# Designing a minibinder against NusB

How can a small helical protein grip a surface where aromatic and aliphatic side chains lie among glutamines, acidic residues and exposed loop backbone? It has to cover the greasy parts without leaving polar groups buried and unpaired. This site on the transcription antitermination protein NusB from Laribacter poses that problem.

Target sequence: MKTPRRRAREFAVQGIYQWQLNALTPATIEKNLRDNEQFAKADEALFRTLLYGVLNDPVRIESAIASHFERAPEDVSPVERAVLLMAAFELTQQAETPLAVIINEAIEIAKTFGGAEGHRFVNGVLDKYAAEVRPEEFEAVRSHRRNKRPAADKPVATDKPAAAE

Starting binder, 64 residues: MLTKEEIIQKAEKAIYSGDFFDQLEFFKLMEKKGLYTPENFKLMFRAFKGDAKAIEELLEIVRQ

All structures here are predicted, and every binding outcome is inferred from them rather than measured.

At the start, the binder's helix 2 meets target Gln14, Tyr17 and the stretch from Thr112 to Ala116. Its helix 3 meets target Tyr17, Gln20, Leu21 and the stretch from Glu74 to Pro78. Each step makes one or more swaps in the parent sequence, meaning the best binder so far, and is judged against it.

1. What does F45V do in helix 3? It underperforms the parent sequence in silico and is dropped. Binder Phe45 spans target Tyr17, Gln20, Leu21 and Pro78, whereas valine reaches only Pro78. The salt bridge from binder Lys42 to target Asp75 also disappears. Valine is hydrophobic too, but probably too short to cover this patch.

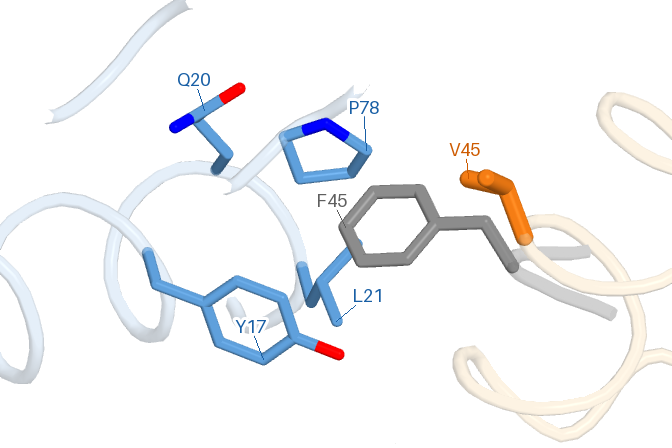
F45V beside target Tyr17, Gln20, Leu21 and Pro78, with the old side chain in gray, the new one in orange and target residues in blue. Here and below, any dashes link polar atoms that lie close in one sampled model; the discussion ignores those that don't recur across predictions.

2. How does G18L/F21S fare? The pair underperforms by a wide margin in silico. Binder Gly18, in a loop, grazes target Gln18, and binder Phe21, in helix 2, grazes target Gln14 and Phe113. Neither replacement holds a steady contact, although binder Gln23 gains packing with target Tyr17 and binder Tyr36 with target Gly115. Losing glycine's backbone freedom or the aromatic ring could be responsible.

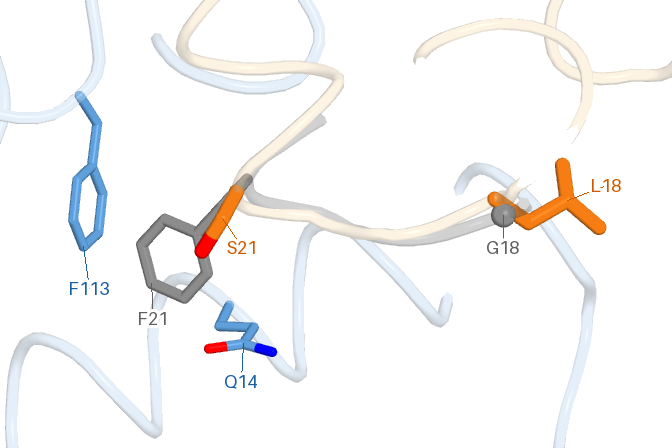
G18L/F21S, shown with target Gln14 and Phe113.

3. What follows from F48Y, which adds a hydroxyl in helix 3? In silico, the variant greatly underperforms the parent sequence. Either ring only brushes target Tyr17 and Leu21, so the contacts do not explain the loss.

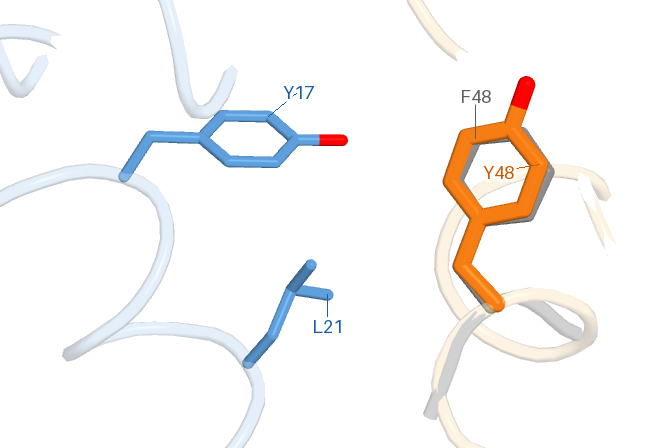
F48Y near target Tyr17 and Leu21.

4. What happens with F20Y/K28D in helix 2? This variant heavily underperforms in silico and cannot be placed reliably on the target. In the parent sequence, Phe20 rests against target Gln14, Tyr17 and Phe113, while binder Lys28 hydrogen bonds to the backbone of target Thr112. A hydroxyl may be costly to bury, and aspartate cannot donate the bond that lysine does. Either swap could be at fault.

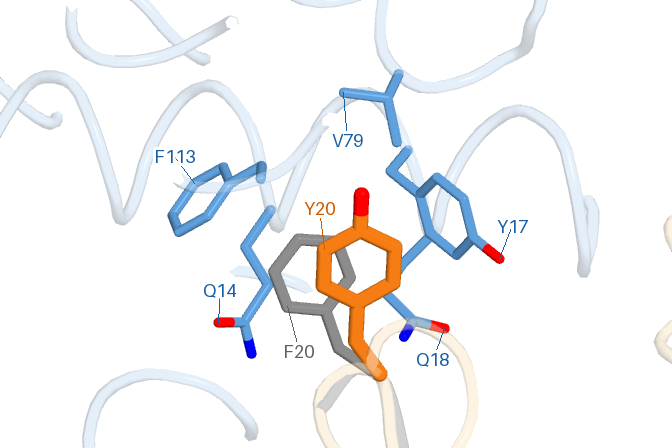
F20Y laid onto the earlier pose, among target Gln14, Tyr17, Gln18, Val79 and Phe113.

5. Where does G18H/E31T lead? It underperforms sharply in silico. Histidine, like the loop glycine before it, only skims target Gln18. In helix 2, binder Glu31 lies against target Gly115 and Ala116 and hydrogen bonds to the latter's backbone, but threonine keeps only the Gly115 contact. Its shorter reach is a plausible cause, though the histidine may contribute.

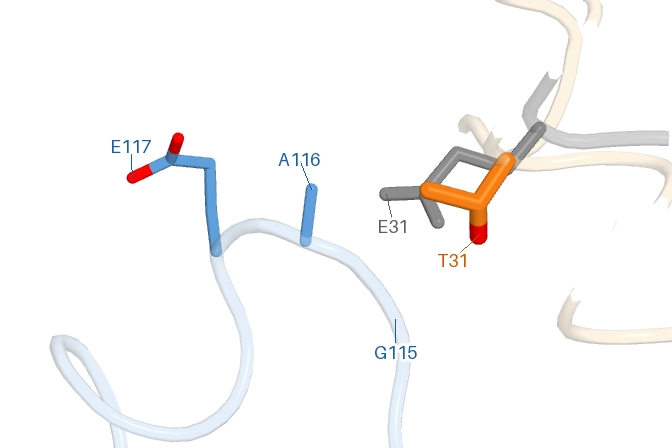
E31T beside target Gly115, Ala116 and Glu117.

6. How does K28R/F41P compare? It underperforms the parent sequence by far in silico, and its position on the target becomes uncertain. Arginine could in principle keep the bond from binder Lys28 to the backbone of target Thr112. Proline removes the ring that lies along target Asp75, Val76 and Ser77 and may distort helix 3, making it the likelier cause, but it is not tested alone.

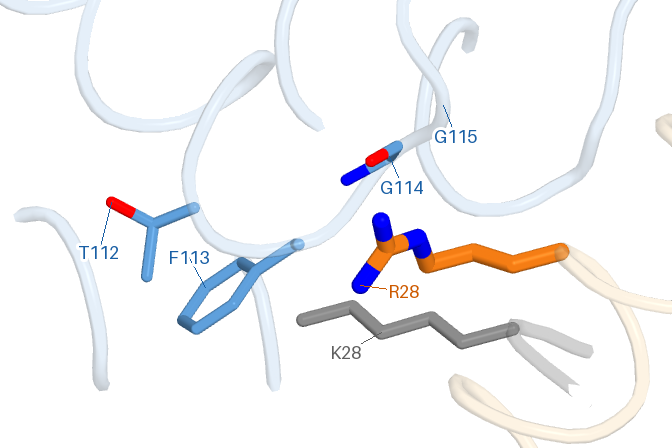
K28R with target Thr112, Phe113, Gly114 and Gly115.

7. What is the effect of L24W in helix 2? Tryptophan strongly underperforms leucine in silico. Binder Leu24 sits against target Phe113, and with the larger residue no dependable arrangement of the complex emerges. An aromatic neighbor does not guarantee room for another ring, and the indole probably crowds this spot.

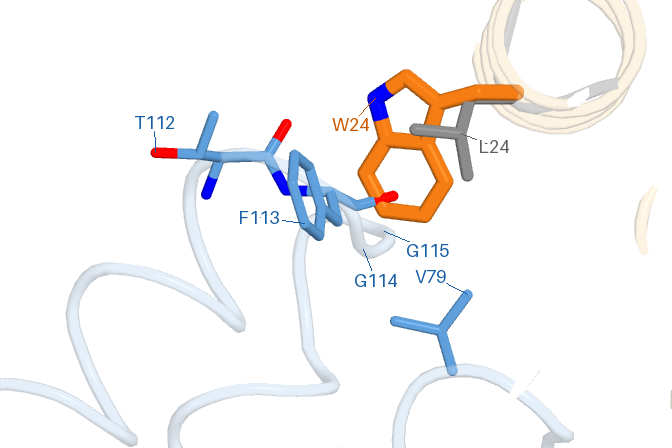
L24W laid onto the earlier pose, near target Val79 and Thr112 through Gly115.

8. What does F45Q bring to helix 3? In silico, it underperforms substantially. Glutamine hydrogen bonds to the backbone of target Gln20 and Leu21 and still touches Leu21, but gives up the ring's contacts with target Tyr17 and Pro78. The binder shifts, bringing its Phe27 to target Pro78 and its Tyr36 to target Asp75. Binder Gln23 loses its bond to target Tyr17, and binder Glu31 leaves target Gly115 and Ala116 to sit near the like charge of target Glu80. Together with step 1, this suggests that a broad hydrophobic ring anchors the helix.

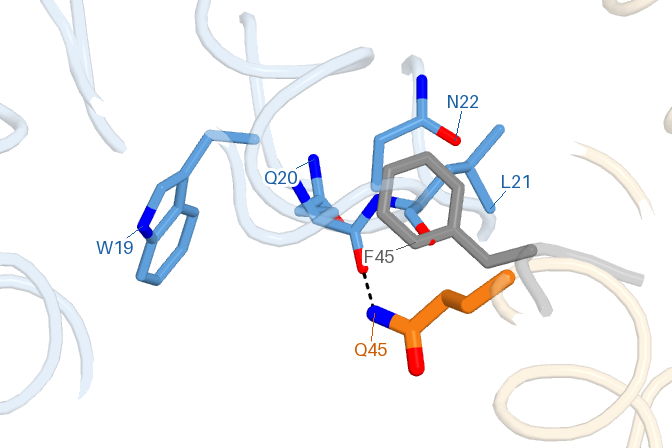
F45Q with the old binder laid onto the new pose, beside target Trp19, Gln20, Leu21 and Asn22.

9. How does the binder respond to Q23K in helix 2? It severely underperforms the parent sequence in silico. Binder Gln23 hydrogen bonds to target Tyr17, whereas the lysine variant has no trustworthy placement. A flexible, charged side chain may be a poor substitute for a neutral partner beside that ring.

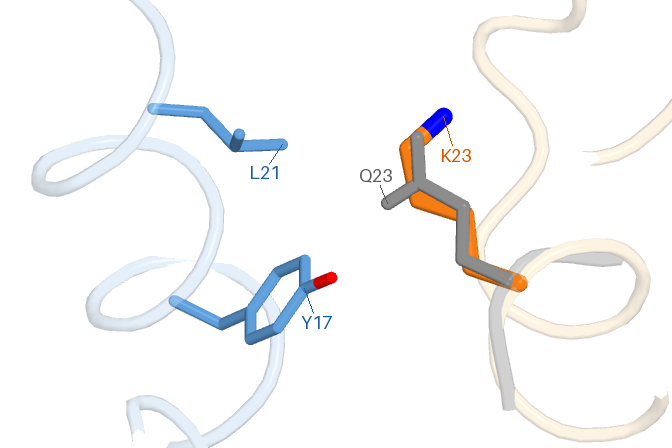
Q23K laid onto the earlier pose, next to target Tyr17 and Leu21.

10. What comes of I55L in helix 4? The swap underperforms in silico. Neither residue makes lasting contact with the target, so the interface offers no explanation. A change in the binder's internal packing is one possibility.

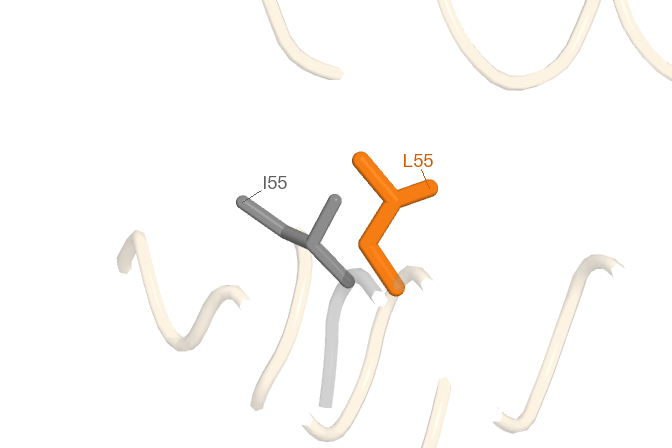
I55L, with no target residue close enough to be drawn.

11. What about G18K/F48H, in the loop and helix 3? Together they underperform by a large margin in silico, leaving the complex poorly defined. The original glycine lightly touches target Gln18, and the phenylalanine is at the fringe of target Tyr17 and Leu21. Such faint contacts explain little. As steps 2, 3 and 5 also hint, these residues may support the binder's own shape.

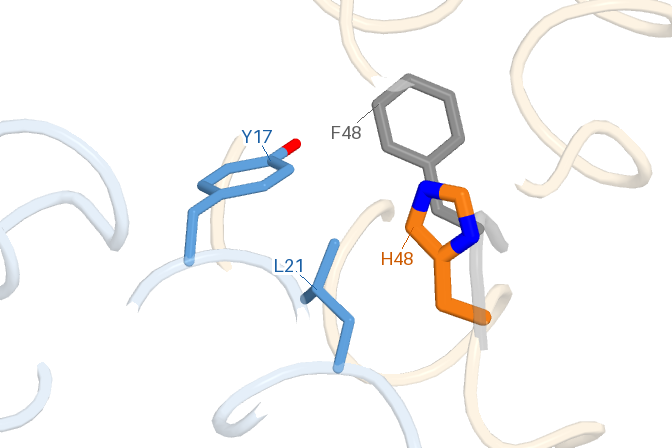
F48H near target Tyr17 and Leu21.

12. How does F21W/K28F perform in helix 2? The variant greatly underperforms in silico, with no convincing fit to the target. Tryptophan adds bulk where binder Phe21 just reaches target Gln14 and Phe113. Phenylalanine's side chain cannot reproduce the hydrogen bond from binder Lys28 to target Thr112. Crowding, the missing donor or both may matter.

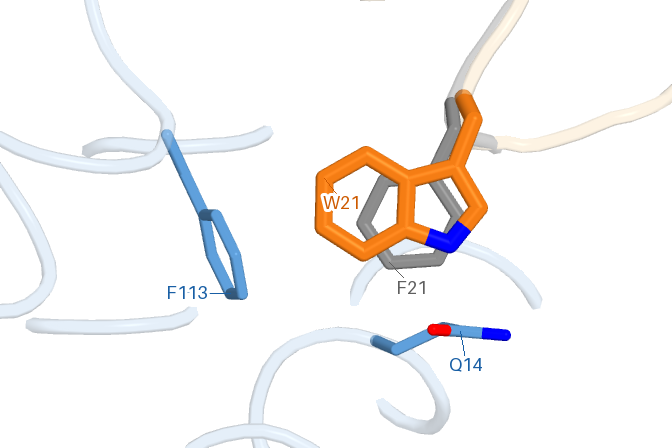
F21W laid onto the earlier pose, beside target Gln14 and Phe113.

13. What results from F20E/E31A, also in helix 2? In silico, the pair underperforms heavily, and the binder's placement is unreliable. Glutamate puts a charge where binder Phe20 meets target Gln14, Tyr17 and Phe113. Alanine removes the group that bonds to the backbone of target Ala116. Both look costly, but their shares cannot be separated.

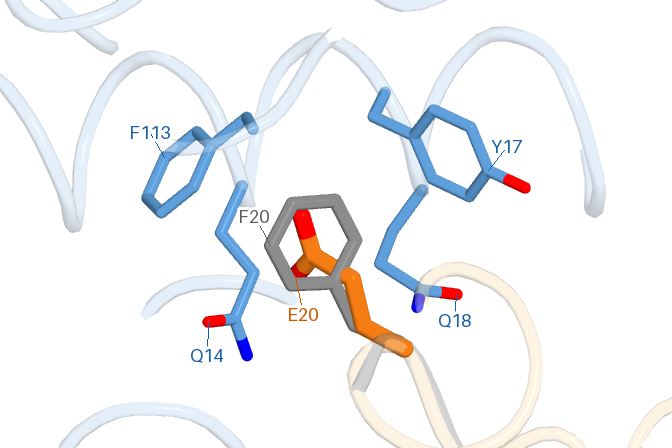
F20E laid onto the earlier pose, among target Gln14, Tyr17, Gln18 and Phe113.

14. What happens with L24V/F41L, in helices 2 and 3? The variant outperforms the parent sequence in silico, and both swaps are carried forward. Binder Val24 keeps the contact with target Phe113. Binder Leu41 touches target Ser77, letting go of Asp75 and Val76, while binder Phe21 now settles against target Gln14. Smaller hydrophobic side chains may let the helices seat more comfortably, although neither swap can be credited alone.

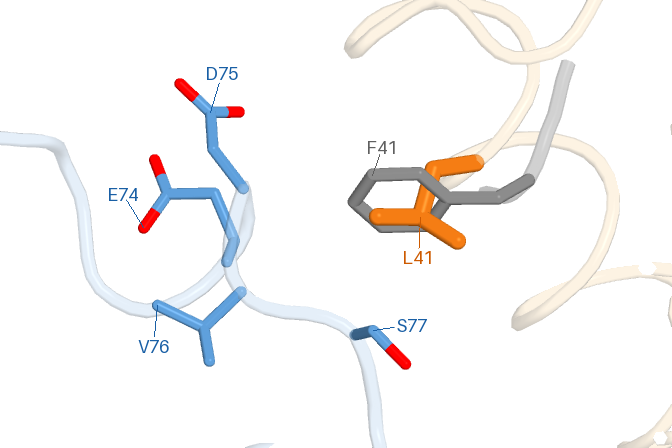
F41L beside target Glu74, Asp75, Val76 and Ser77.

15. How does F20W/K49R fare in those same helices? It underperforms the new parent sequence by far in silico and is discarded. Binder Trp20 keeps target Gln14, Tyr17 and Phe113 and adds Val79. Binder Arg49 keeps target Leu21 and adds a bond to the backbone of target Gln20. Binder Tyr36 also bonds to target Ser77, while binder Phe21 loses its packing with target Gln14. These contacts do not readily explain so large a loss, and more of them need not mean stronger predicted binding.

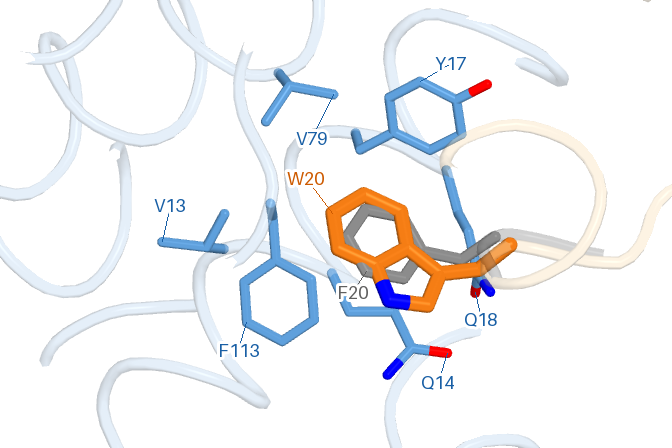
F20W among target Val13, Gln14, Tyr17, Gln18, Val79 and Phe113.

16. What does K28Q do in helix 2? It roughly matches the parent sequence in silico, so lysine stays. Binder Lys28 bonds to the backbone of target Thr112 and leans on Phe113. Glutamine loses that packing but bonds to the backbone of target Thr112 and Gly114. Donating a hydrogen bond seems to matter more here than carrying a positive charge.

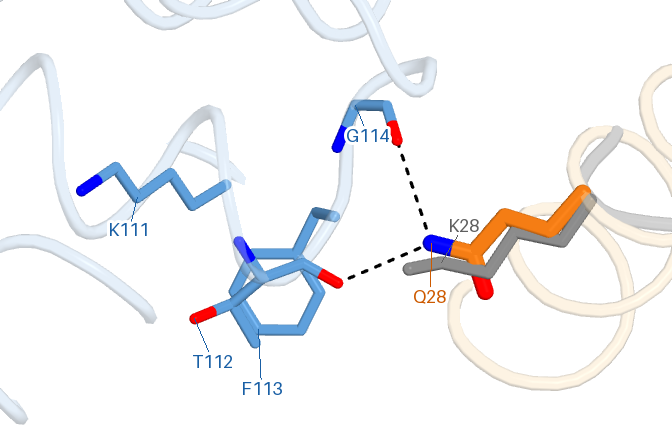
K28Q with target Lys111, Thr112, Phe113 and Gly114.

17. What is the effect of Q23H in helix 2? Histidine outperforms glutamine in silico and is kept. Binder Gln23 both bonds to and lies against target Tyr17. Histidine preserves these interactions and also reaches target Leu21. A compact, largely neutral polar ring probably suits this mixed surface in a way that the lysine of step 9 does not.

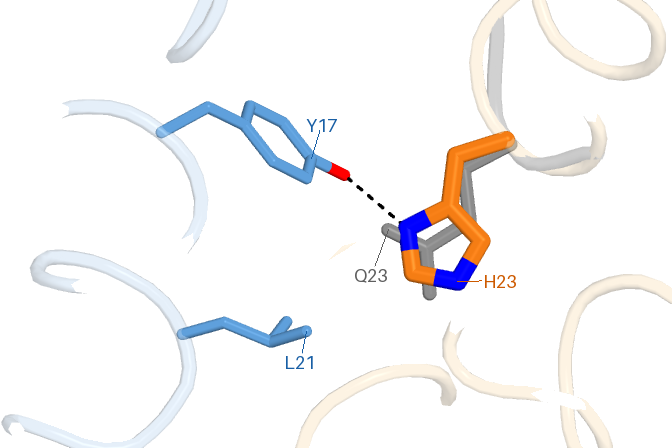
Q23H next to target Tyr17 and Leu21.

The best design overall carries Q23H/L24V/F41L. It far outperforms the starting binder in silico, and its interface is predicted with confidence.

Final binder sequence: MLTKEEIIQKAEKAIYSGDFFDHVEFFKLMEKKGLYTPENLKLMFRAFKGDAKAIEELLEIVRQ

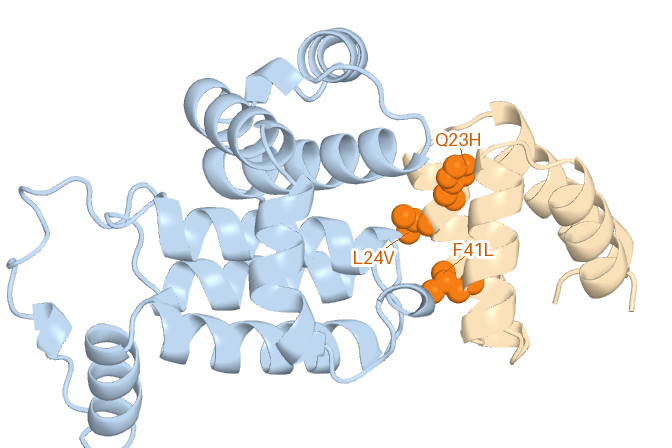
The whole final complex, with the target in pale blue, the binder in pale orange and the side chains changed by Q23H/L24V/F41L as orange spheres.

What does this target want from a binder? The predictions favor aromatic cover around target Tyr17, supplied by binder Phe20, Phe27 and Phe45, with the clearest evidence for Phe45. Beside them, binder position 23 does best with histidine, which both hydrogen bonds and packs. Modest aliphatic residues at binder positions 24 and 41 are favored as a pair, with Val24 against target Phe113 and Leu41 against target Ser77 and Pro78 in the final model.

Around that center, the favored design pairs up polar groups. Binder position 28 offers a donor, lysine or glutamine, to the backbone of target Thr112 and Gly114. Binder Glu31 reaches the backbone of target Ala116, binder Lys42 forms a salt bridge with target Asp75, and the backbone of binder Gly18 bonds to target Gln18.

Within the binder, the predictions argue against a small or polar residue at 45, tryptophan at 24, lysine at 23, and even the mild swaps F48Y and I55L. They also favor keeping Gly18, Phe20, Phe21 and Glu31 and avoiding proline at 41, although that evidence comes only from paired swaps.